The starting design is a nanobody set against an IrrE N-terminal-like domain-containing protein from Lactobacillaceae.

Target sequence: MDRLETLMSKYPNIDFKFDKKMPLELGGYTIGNRIIINANISKTEQYQWLLEEIGHVKTSIGDISNYHSHRNMQQENEARKWGYRNSISESKIKLLKKKHLETDYEIADELGLQVPYLHEIGFNYGLHFKHVID

Starting nanobody: QVQLVESGGGLVQAGGSLRLSCAASGYTYSIYRMGWFRQAPGKEREGVAAMSTDDGTTLYADSVKGRFTISRDKGKNTVYLQMDSLKPEDTATYYCAASVGFSSKNYYNQWGQGTQVTVSS

Modelled complex:
């Protein structure tokens, strides 16, 4: 199973859909326990969006008034942190840095993440990555 | 903070071509995606083309597929929109936009000032 399928298999009560007709300005969204992901963005982007949207489901349970268009700042932050913690552990990032993967491009490539997403994960853990402009 | 500067707009006859450029500056390693949007008078702004910063995966609006091509310089934060076989209905202000920071509410949250493209019949 690829990592998208592996991640989704952990949440059998969530209805996952990949939509080929989603507008190009959208990556994904959540309605109740249904998560809809843009089928036309890259697999790396789909993985990151899936983590974000699962984060909303996992951190928003019990708040019926919180529709996706009216989420408050705290709820957005908690969903985001959930996604980061479930993408990669702090210990694994530290291990990769010890294994001579020192730059953000190297670590992001190893983890299959976009460089900006890696930096946001790092900020959440209090870690910093060397950025190299090619 | 990221700044986006468009260039390349102008007046062109139907069937002609233009190439728009968008240079990004500032904290550019925070950019997930860059793209082009357009807005004609009296219409809502619509997405035209977008490109991921990781593997260059592109998206196009159906109305421009086969006519417009988004691309970028490797190692640079400049994206281009090659617009071929232009039609009068392509007349609009074209905006460069970037996705900075991960946010499900404001996927494209950094915007240029826009450049006018006018296609005469």
């Amino acid at each position: 199973m690829d990592r998208l399928e592996t991640l989704m298999s952990k949440y059998p009560n969530i209805d996952f859909k990949f939509d080929k007709k989603m507008p190009l300005e959208l990556g994904g969204y959540t309605i109740g326990n249904r998560i809809i992901i843009n089928a036309n963005i890259s697999k790396t982007e789909q993985y990151q969006w899936l983590l974000e949207e699962i984060g909303h489901v996992k951190t928003s349970i019990g708040d019926i008034s919180n529709y996706h268009s009216h989420r408050n700042m705290q709820q957005e932050n908690e969903a985001r942190k959930w996604g980061y913690r479930n993408s990669i552990s702090e210990s694994k990032i530290k291990l990769l840095k010890k294994k001579h993967l020192e730059t953000d491009y190297e670590i992001a490539d190893e983890l299959g993440l976009q460089v900006p997403y890696l930096h946001e994960i790092g900020f959440n853990y209090g870690l910093h990555f060397k950025h190299v402009i090619d | 903070q990221v700044q986006l500067v468009e260039s390349g707009g102008g007046l062109v006859q139907a069937g002609g071509s233009l190439r728009l450029s968008c240079a990004a500056s500032g904290y550019t390693y925070s950019i997930y995606r860059m793209g082009w949007f357009r807005q004609a008078p009296g219409k809502e702004r619509e997405g035209v083309a977008a490109m991921s910063t990781d593997d260059g995966t592109t998206l196009y609006a159906d109305s421009v597929k086969g006519r417009f091509t988004i691309s970028r310089d490797k190692g640079k934060n400049t994206v281009y929109l090659q617009m071929d076989s232009l039609k009068p209905e392509d007349t609009a202000t074209y905006y460069c936009a970037a996705s900075v920071g991960f946010s499900s509410k404001n996927y494209y949250n950094q915007w240029g000032q826009g450049t006018q493209v006018t296609v005469s019949s």

Numbering runs sequentially along each chain, without an antibody scheme. In CDR1, Tyr29 rests on target His119 and His131, while Tyr32 lies against target Gln114, Pro116, Tyr117 and Glu120. Binder Arg33 forms a salt bridge with target Glu45, and CDR2 sits by target Asn40 and Ser42. In CDR3, Phe102 nestles among helical target residues including Trp49 and Tyr117, and Tyr107 and Tyr108 cover the target loop from Glu25 to Gly27.

Every structure here, and every gain, loss or lack of change, is computed rather than measured. Each mutant is built on and compared with the reference, the best design so far.

## p.Gly101Tyr

Gly101 in CDR3 only grazes target Glu120. With tyrosine in its place, predicted binding is stronger, and this mutant becomes the reference. The new ring makes no lasting target contact, although binder Asp54 gains a hydrogen bond to target Ser42. Replacing a flexible glycine may steady the loop, but direct contacts do not explain the gain.

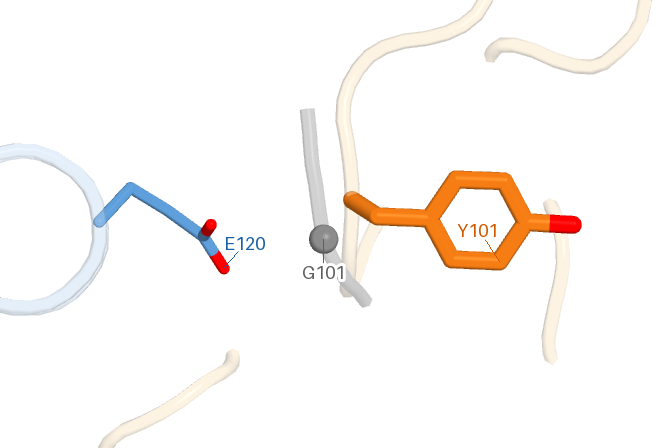
Binder p.Gly101Tyr near target Glu120, with the old residue gray, the new one orange and the target blue. Dashes in these pictures mark polar contacts in a single prediction; the text follows the consensus of the predictions, so the two can differ.

## p.Leu59Ser and p.Tyr108Met

Leu59 in CDR2 rests on target Leu24 and Asn40, and Tyr108 on target Leu24 and Glu25. The double mutant is predicted to bind better, so both replacements join Tyr101 in the reference. Ser59 hardly reaches the target, while Met108 lies against Glu25 and forms a main-chain hydrogen bond with it. Binder Ser52 also gains a bond to the target Ser42 backbone. Better backbone pairing may contribute, though neither replacement can be credited alone.

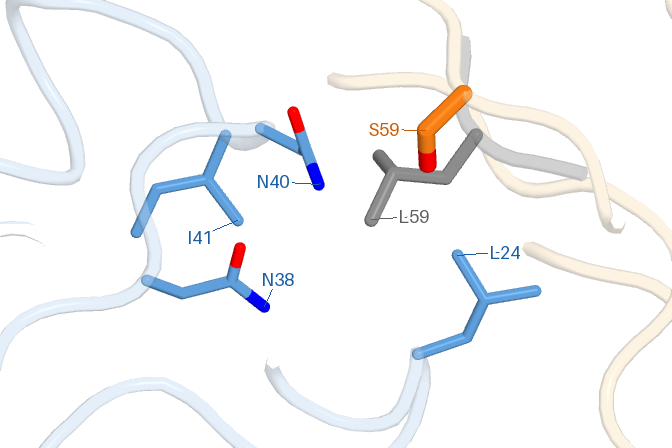
Binder p.Leu59Ser beside target Leu24, Asn38, Asn40 and Ile41.

## p.Ser52Asp

Ser52 in CDR2 hydrogen-bonds to target Glu45 and the Ser42 backbone. Aspartate makes the modelled interaction much weaker, and the reference stands. The mutant cannot be placed reliably on the target, so its contacts are unknown. A carboxylate would plausibly repel Glu45 where the hydroxyl could donate a bond.

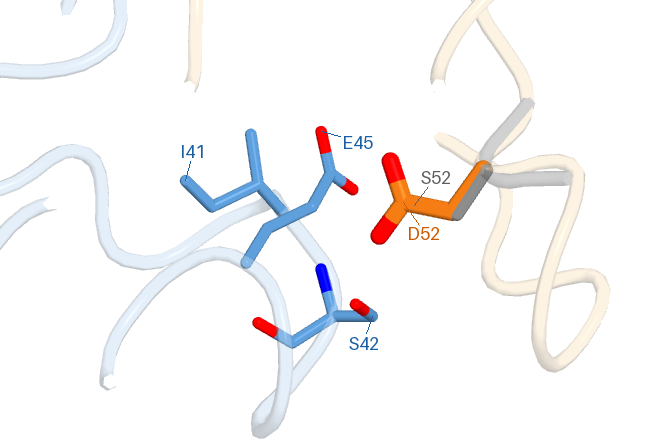
Binder p.Ser52Asp laid onto the reference pose, with target Ile41, Ser42 and Glu45.

## p.Tyr101Gly and p.Tyr107Asn

Binder Tyr101 has no stable target partner. Tyr107 lies on target Leu26, Gly27 and Trp49, hydrogen-bonds to Glu45 and pairs backbones with Glu25. Predicted binding is much weaker, and the pair is dropped. Gly101 merely brushes target Glu120, as Asn107 does Glu25 and Leu26. Losing the ring at 107 probably adds to the cost of undoing the earlier gain at 101.

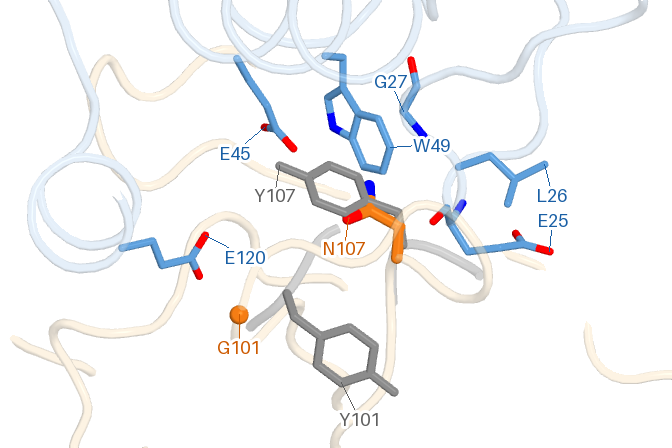
Binder p.Tyr101Gly and p.Tyr107Asn with target Glu25, Leu26, Trp49 and Glu120.

## p.Ser103Phe

Ser103 in CDR3 makes only glancing contact with target Trp49. This mutant is predicted to bind worse and is not kept. Phenylalanine finds little purchase on target Trp49 or Arg80, and neighbouring binder Ser104 loses its hold on target Gly28 and Tyr29. The added bulk seems to disturb the loop for little return.

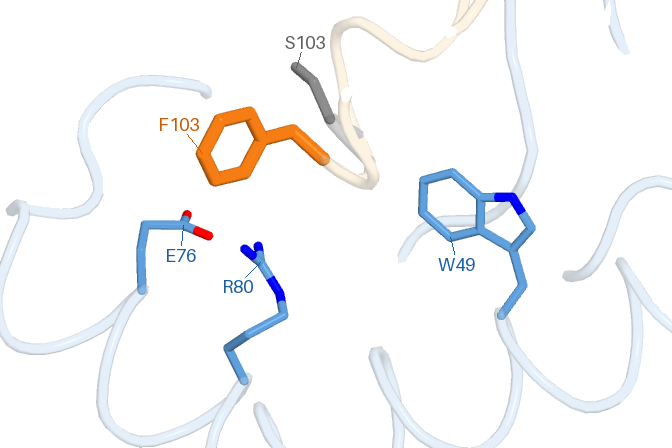
Binder p.Ser103Phe near target Trp49, Glu76 and Arg80.

## p.Ser52Ile

Isoleucine replaces the binder serine that bonds to target Ser42 and Glu45. The modelled interaction gets much weaker, so serine stays. No dependable binding arrangement emerges. Since both a charged and a hydrophobic replacement fare badly, the site probably needs a small hydrogen-bond donor.

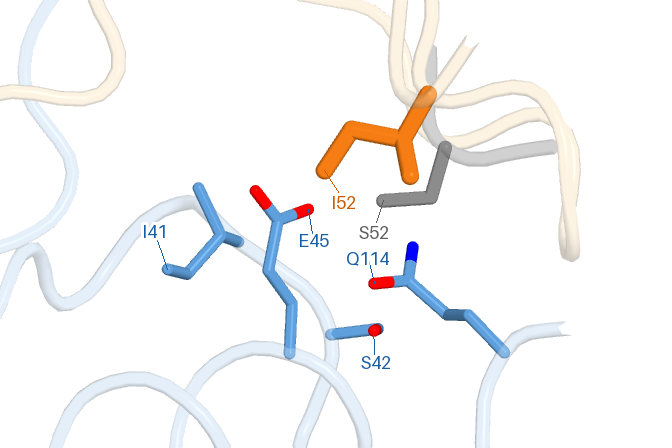
Binder p.Ser52Ile with target Ile41, Ser42, Glu45 and Gln114.

## p.Asp54Thr and p.Ser104Gly

Asp54 in CDR2 hydrogen-bonds to target Ser42, Thr44 and Gln114, close to the like charge of Glu45. Ser104 in CDR3 bonds to target Glu53 and the Gly28 backbone and touches Tyr29. Together the replacements leave predicted binding far weaker, and neither is retained. Thr54 holds only Gln114, Gly104 makes just faint contacts, and binder Ser52 trades its partners for target Gln114. The lost hydrogen bonds apparently outweigh any relief of charge repulsion, though each replacement's share is unknown.

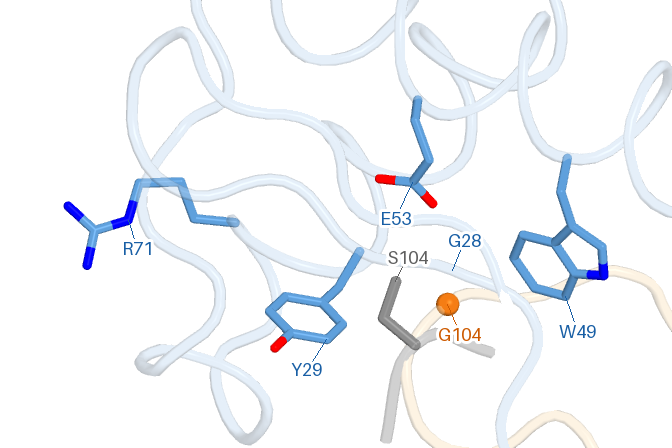
Binder p.Ser104Gly among target Gly28, Tyr29, Trp49 and Glu53.

## p.Ser30Trp and p.Tyr32Phe

In CDR1, Ser30 skims target Pro116, while Tyr32 lies against Gln114, Pro116 and Tyr117 and bonds to the Tyr117 backbone. The mutant is predicted to bind worse, leaving the reference unchanged. Trp30 reaches target His119 and Glu120. Phe32 preserves the ring packing but lacks the hydroxyl for the Tyr117 bond. That loss may be responsible, although the tryptophan could carry its own cost.

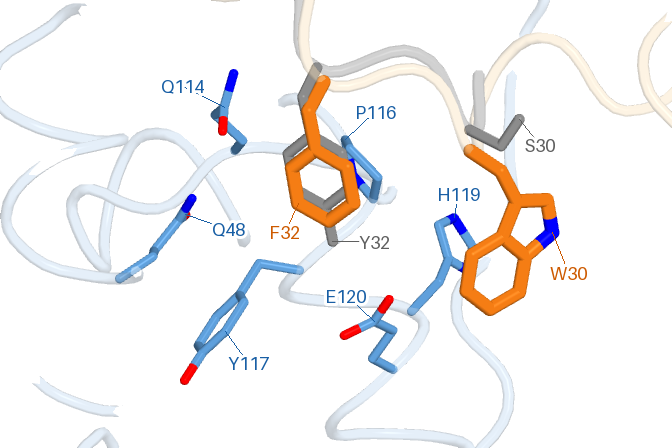
Binder p.Ser30Trp and p.Tyr32Phe with target Pro116, Tyr117, His119 and Glu120.

## p.Tyr32Ile

This replacement puts a branched aliphatic side chain where binder Tyr32 meets target Gln114, Pro116 and Tyr117. Predicted binding is much weaker, and tyrosine remains. Ile32 touches target Glu45, Gln114 and Pro116, but loses Tyr117 and the main-chain bond to Gln114. It probably lacks the reach and flat shape that suit the start of this target helix.

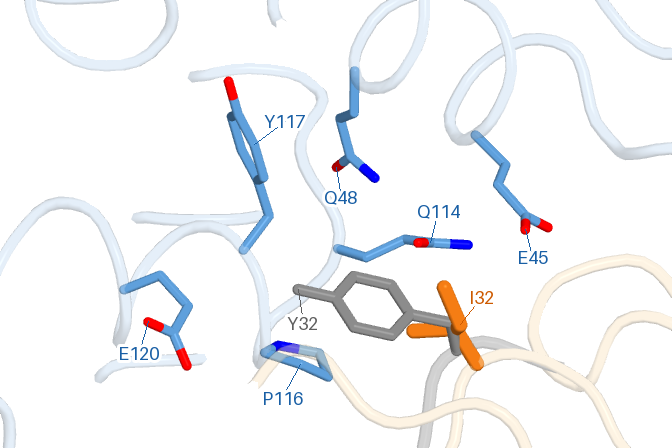
Binder p.Tyr32Ile beside target Glu45, Gln114, Pro116 and Tyr117.

## p.Tyr32Trp

Here a larger aromatic replaces the binder tyrosine that bonds to target Gln114 and Tyr117. The modelled interaction becomes far weaker, and the mutant is set aside. Trp32 retains target Gln114 and Pro116 but not Tyr117, and binder Ser104 leaves its usual partners. Aromatic character alone appears insufficient without tyrosine's shape and hydroxyl.

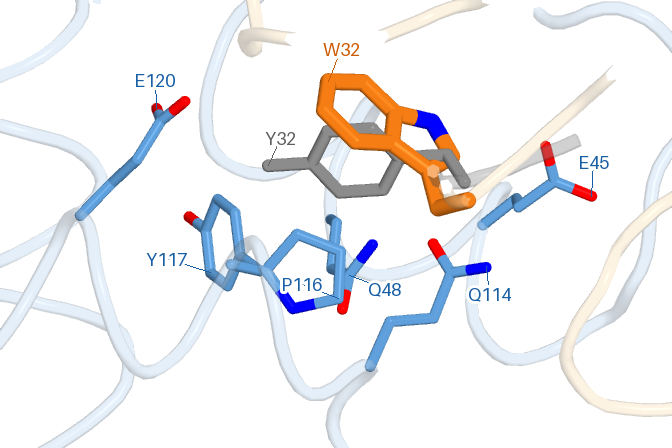
Binder p.Tyr32Trp with target Gln114, Pro116, Tyr117 and Glu120.

## p.Asn106Leu

Asn106 in CDR3 sits at the fringe of target Glu25 and Leu26. With leucine, the nanobody is predicted to bind worse, so asparagine stays. Leu106 settles against Glu25, but binder Ser52 and Ser104 lose their bonds to the target backbone. A hydrophobic contact with an acidic residue is probably poor compensation.

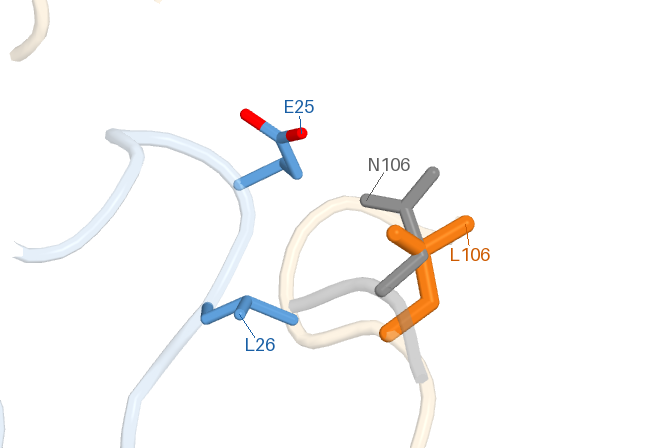
Binder p.Asn106Leu next to target Glu25 and Leu26.

## p.Phe102Trp

Binder Phe102 fits among target Gln48, Trp49, Glu52 and Tyr117. Enlarging the ring makes predicted binding much weaker, and the reference holds. Trp102 reaches target Arg80 and Tyr84 and hydrogen-bonds to Glu52, yet binder Tyr32 loses its Gln114 bond and Tyr117 packing. The bigger ring may shift the whole nanobody, gaining local contacts at the expense of CDR1.

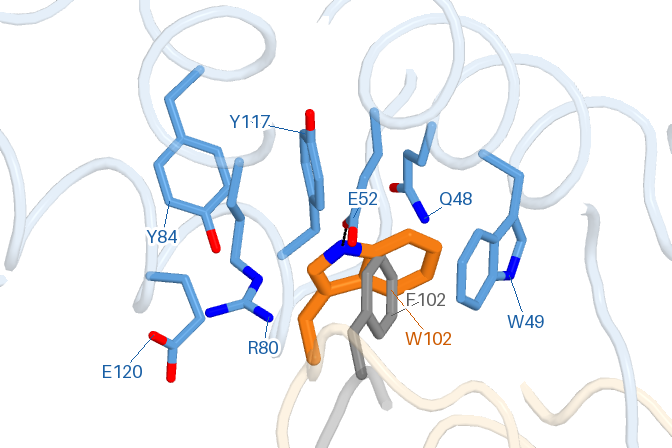
Binder p.Phe102Trp, with the reference laid onto the new pose, among target Trp49, Glu52, Arg80 and Tyr117.

## p.Thr58Val

Thr58 in CDR2 scarcely meets target Asn40. Predicted binding is about the same with valine, and the reference keeps threonine. Val58 is equally peripheral, suggesting that the hydroxyl contributes little to the interface.

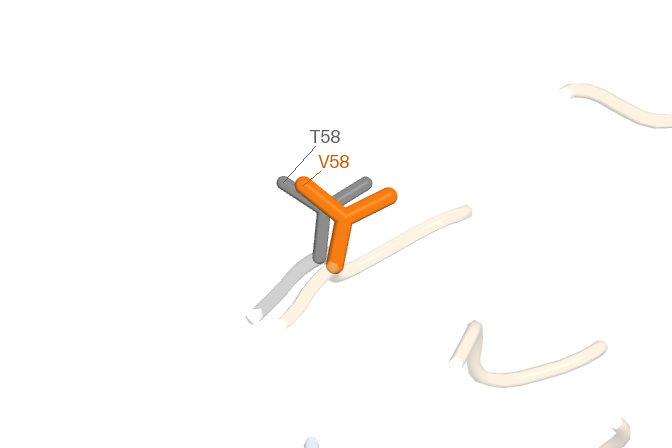
Binder p.Thr58Val, with no target residue near enough to be drawn.

## p.Tyr107His

Binder Tyr107 spans from the target's Glu25 loop to Glu45 and Trp49. The modelled interaction gets much weaker with histidine, which is not adopted. His107 has only a fleeting contact with Glu25, and binder Ser52 and Ser104 lose their bonds to the target backbone. The smaller, more polar ring seems unable to bridge loop and helix.

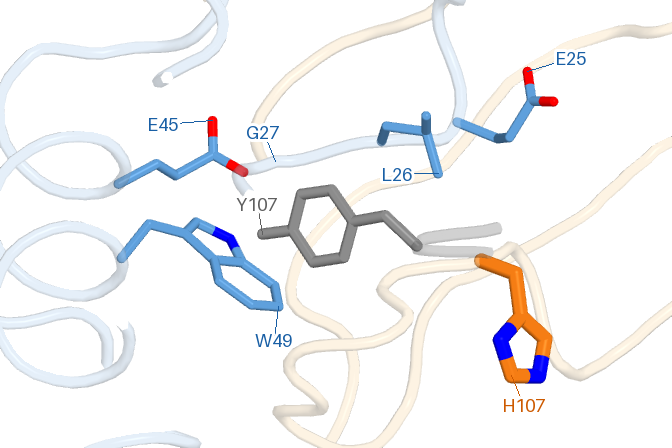
Binder p.Tyr107His with target Glu25, Leu26, Gly27, Glu45 and Trp49.

## p.Tyr32Val

Valine takes the place of the binder ring lying on target Gln114, Pro116 and Tyr117. This mutant is predicted to bind far worse and is discarded. Val32 still touches Gln114 and Pro116, without tyrosine's hydrogen bonds. As with isoleucine and tryptophan, contact with Tyr117 disappears, pointing to that target residue as an important partner.

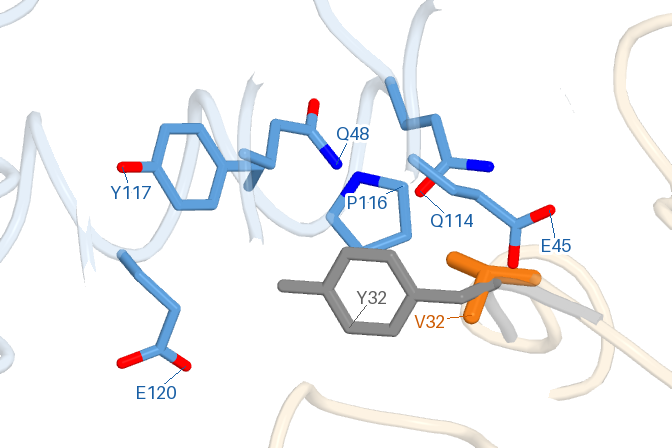
Binder p.Tyr32Val near target Gln114, Pro116 and Tyr117.

## p.Asp55Lys and p.Ser59Thr

In CDR2, Asp55 lightly touches target Ser42, and Ser59 grazes target Leu24 and Asn40. Predicted binding is much weaker, so neither replacement carries forward. Lys55 only brushes target Asp109, while Thr59 rests on Leu24 and Asn40 and bonds to the latter's backbone. However, binder Ser52 loses its bonds to target Ser42 and Glu45, and Asp54 its bond to Ser42. Disruption of this network, by either replacement or both, is the likely cost.

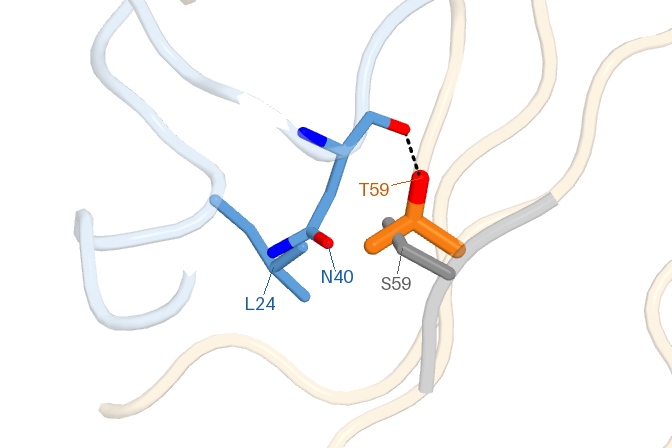
Binder p.Ser59Thr beside target Leu24 and Asn40.

## p.Tyr107Ser

Serine removes the binder ring that covers target Leu26, Gly27 and Trp49. The modelled interaction gets weaker, and tyrosine is retained. Ser107 loses that packing but keeps the main-chain pairing with target Glu25 and adds a side-chain bond to its backbone. This may explain why the penalty is milder than with histidine.

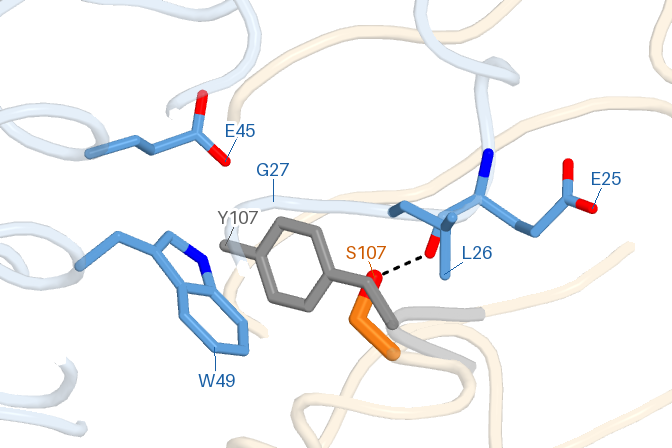
Binder p.Tyr107Ser among target Glu25, Leu26, Gly27 and Trp49.

## p.Ser104Leu and p.Tyr107Asn

Binder Ser104 bonds to target Gly28 and Glu53, while Tyr107 links the target's Glu25 loop with Glu45 and Trp49. The pair is predicted to bind much worse and is not kept. Leu104 just skims Trp49, Asn107 hardly meets Glu25, and binder Met108 loses its backbone pairing. CDR3 appears to release the target loop, though the two effects cannot be separated.

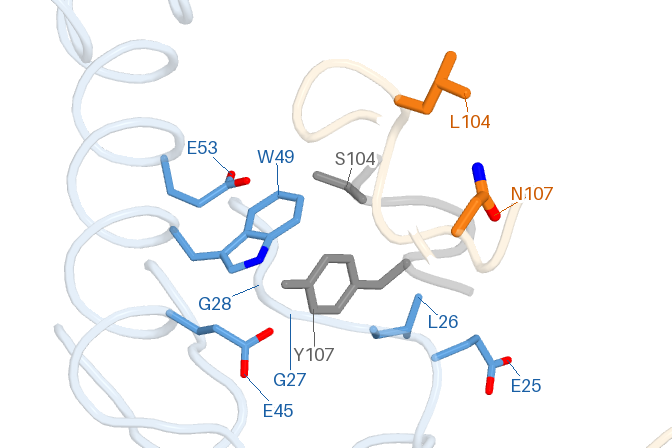
Binder p.Ser104Leu and p.Tyr107Asn with target Glu25, Gly28, Trp49 and Glu53.

## The resulting design

The best design carries p.Leu59Ser, p.Gly101Tyr and p.Tyr108Met. Its predicted binding is much stronger than the starting nanobody's, and its interface is modelled with confidence.

Final sequence: QVQLVESGGGLVQAGGSLRLSCAASGYTYSIYRMGWFRQAPGKEREGVAAMSTDDGTTSYADSVKGRFTISRDKGKNTVYLQMDSLKPEDTATYYCAASVYFSSKNYMNQWGQGTQVTVSS

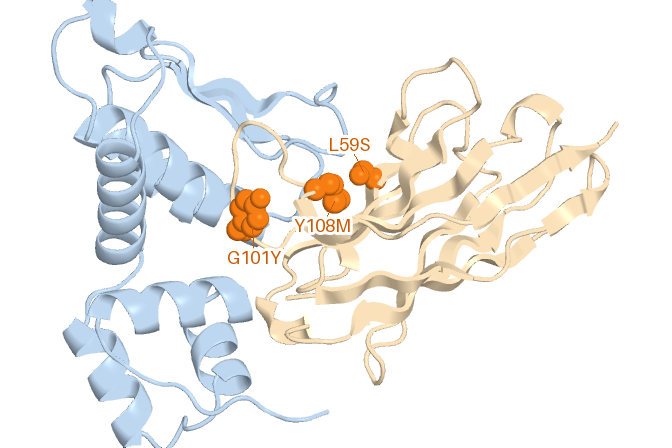
The whole complex, with the target pale blue, the binder pale orange and side chains that differ from the start as orange spheres.

## What the target wants

The predictions favor closely fitted aromatic anchors on the binder. Position 32 suits tyrosine, whose ring and hydroxyl engage target Tyr117. Position 102 suits phenylalanine over tryptophan beside target Trp49, and position 107 suits tyrosine, which joins the target's Glu25 loop to the neighbouring helix.

Around these anchors, the models favor small polar side chains: binder Ser52 and Asp54 by target Ser42, and Ser104 by target Gly28 and Glu53, although 54 and 104 are changed only in double mutants. Binder Arg33 keeps its salt bridge to target Glu45 but is never varied. Tyr101 is favored over glycine despite lacking a steady contact, and Ser59 and Met108 are favored as a pair.

The predictions argue against resizing the anchors, putting negative charge or hydrophobic bulk at binder position 52, and placing large hydrophobic residues at 103 or 106. A new local contact tends to bring no predicted benefit when established hydrogen bonds elsewhere are lost with it.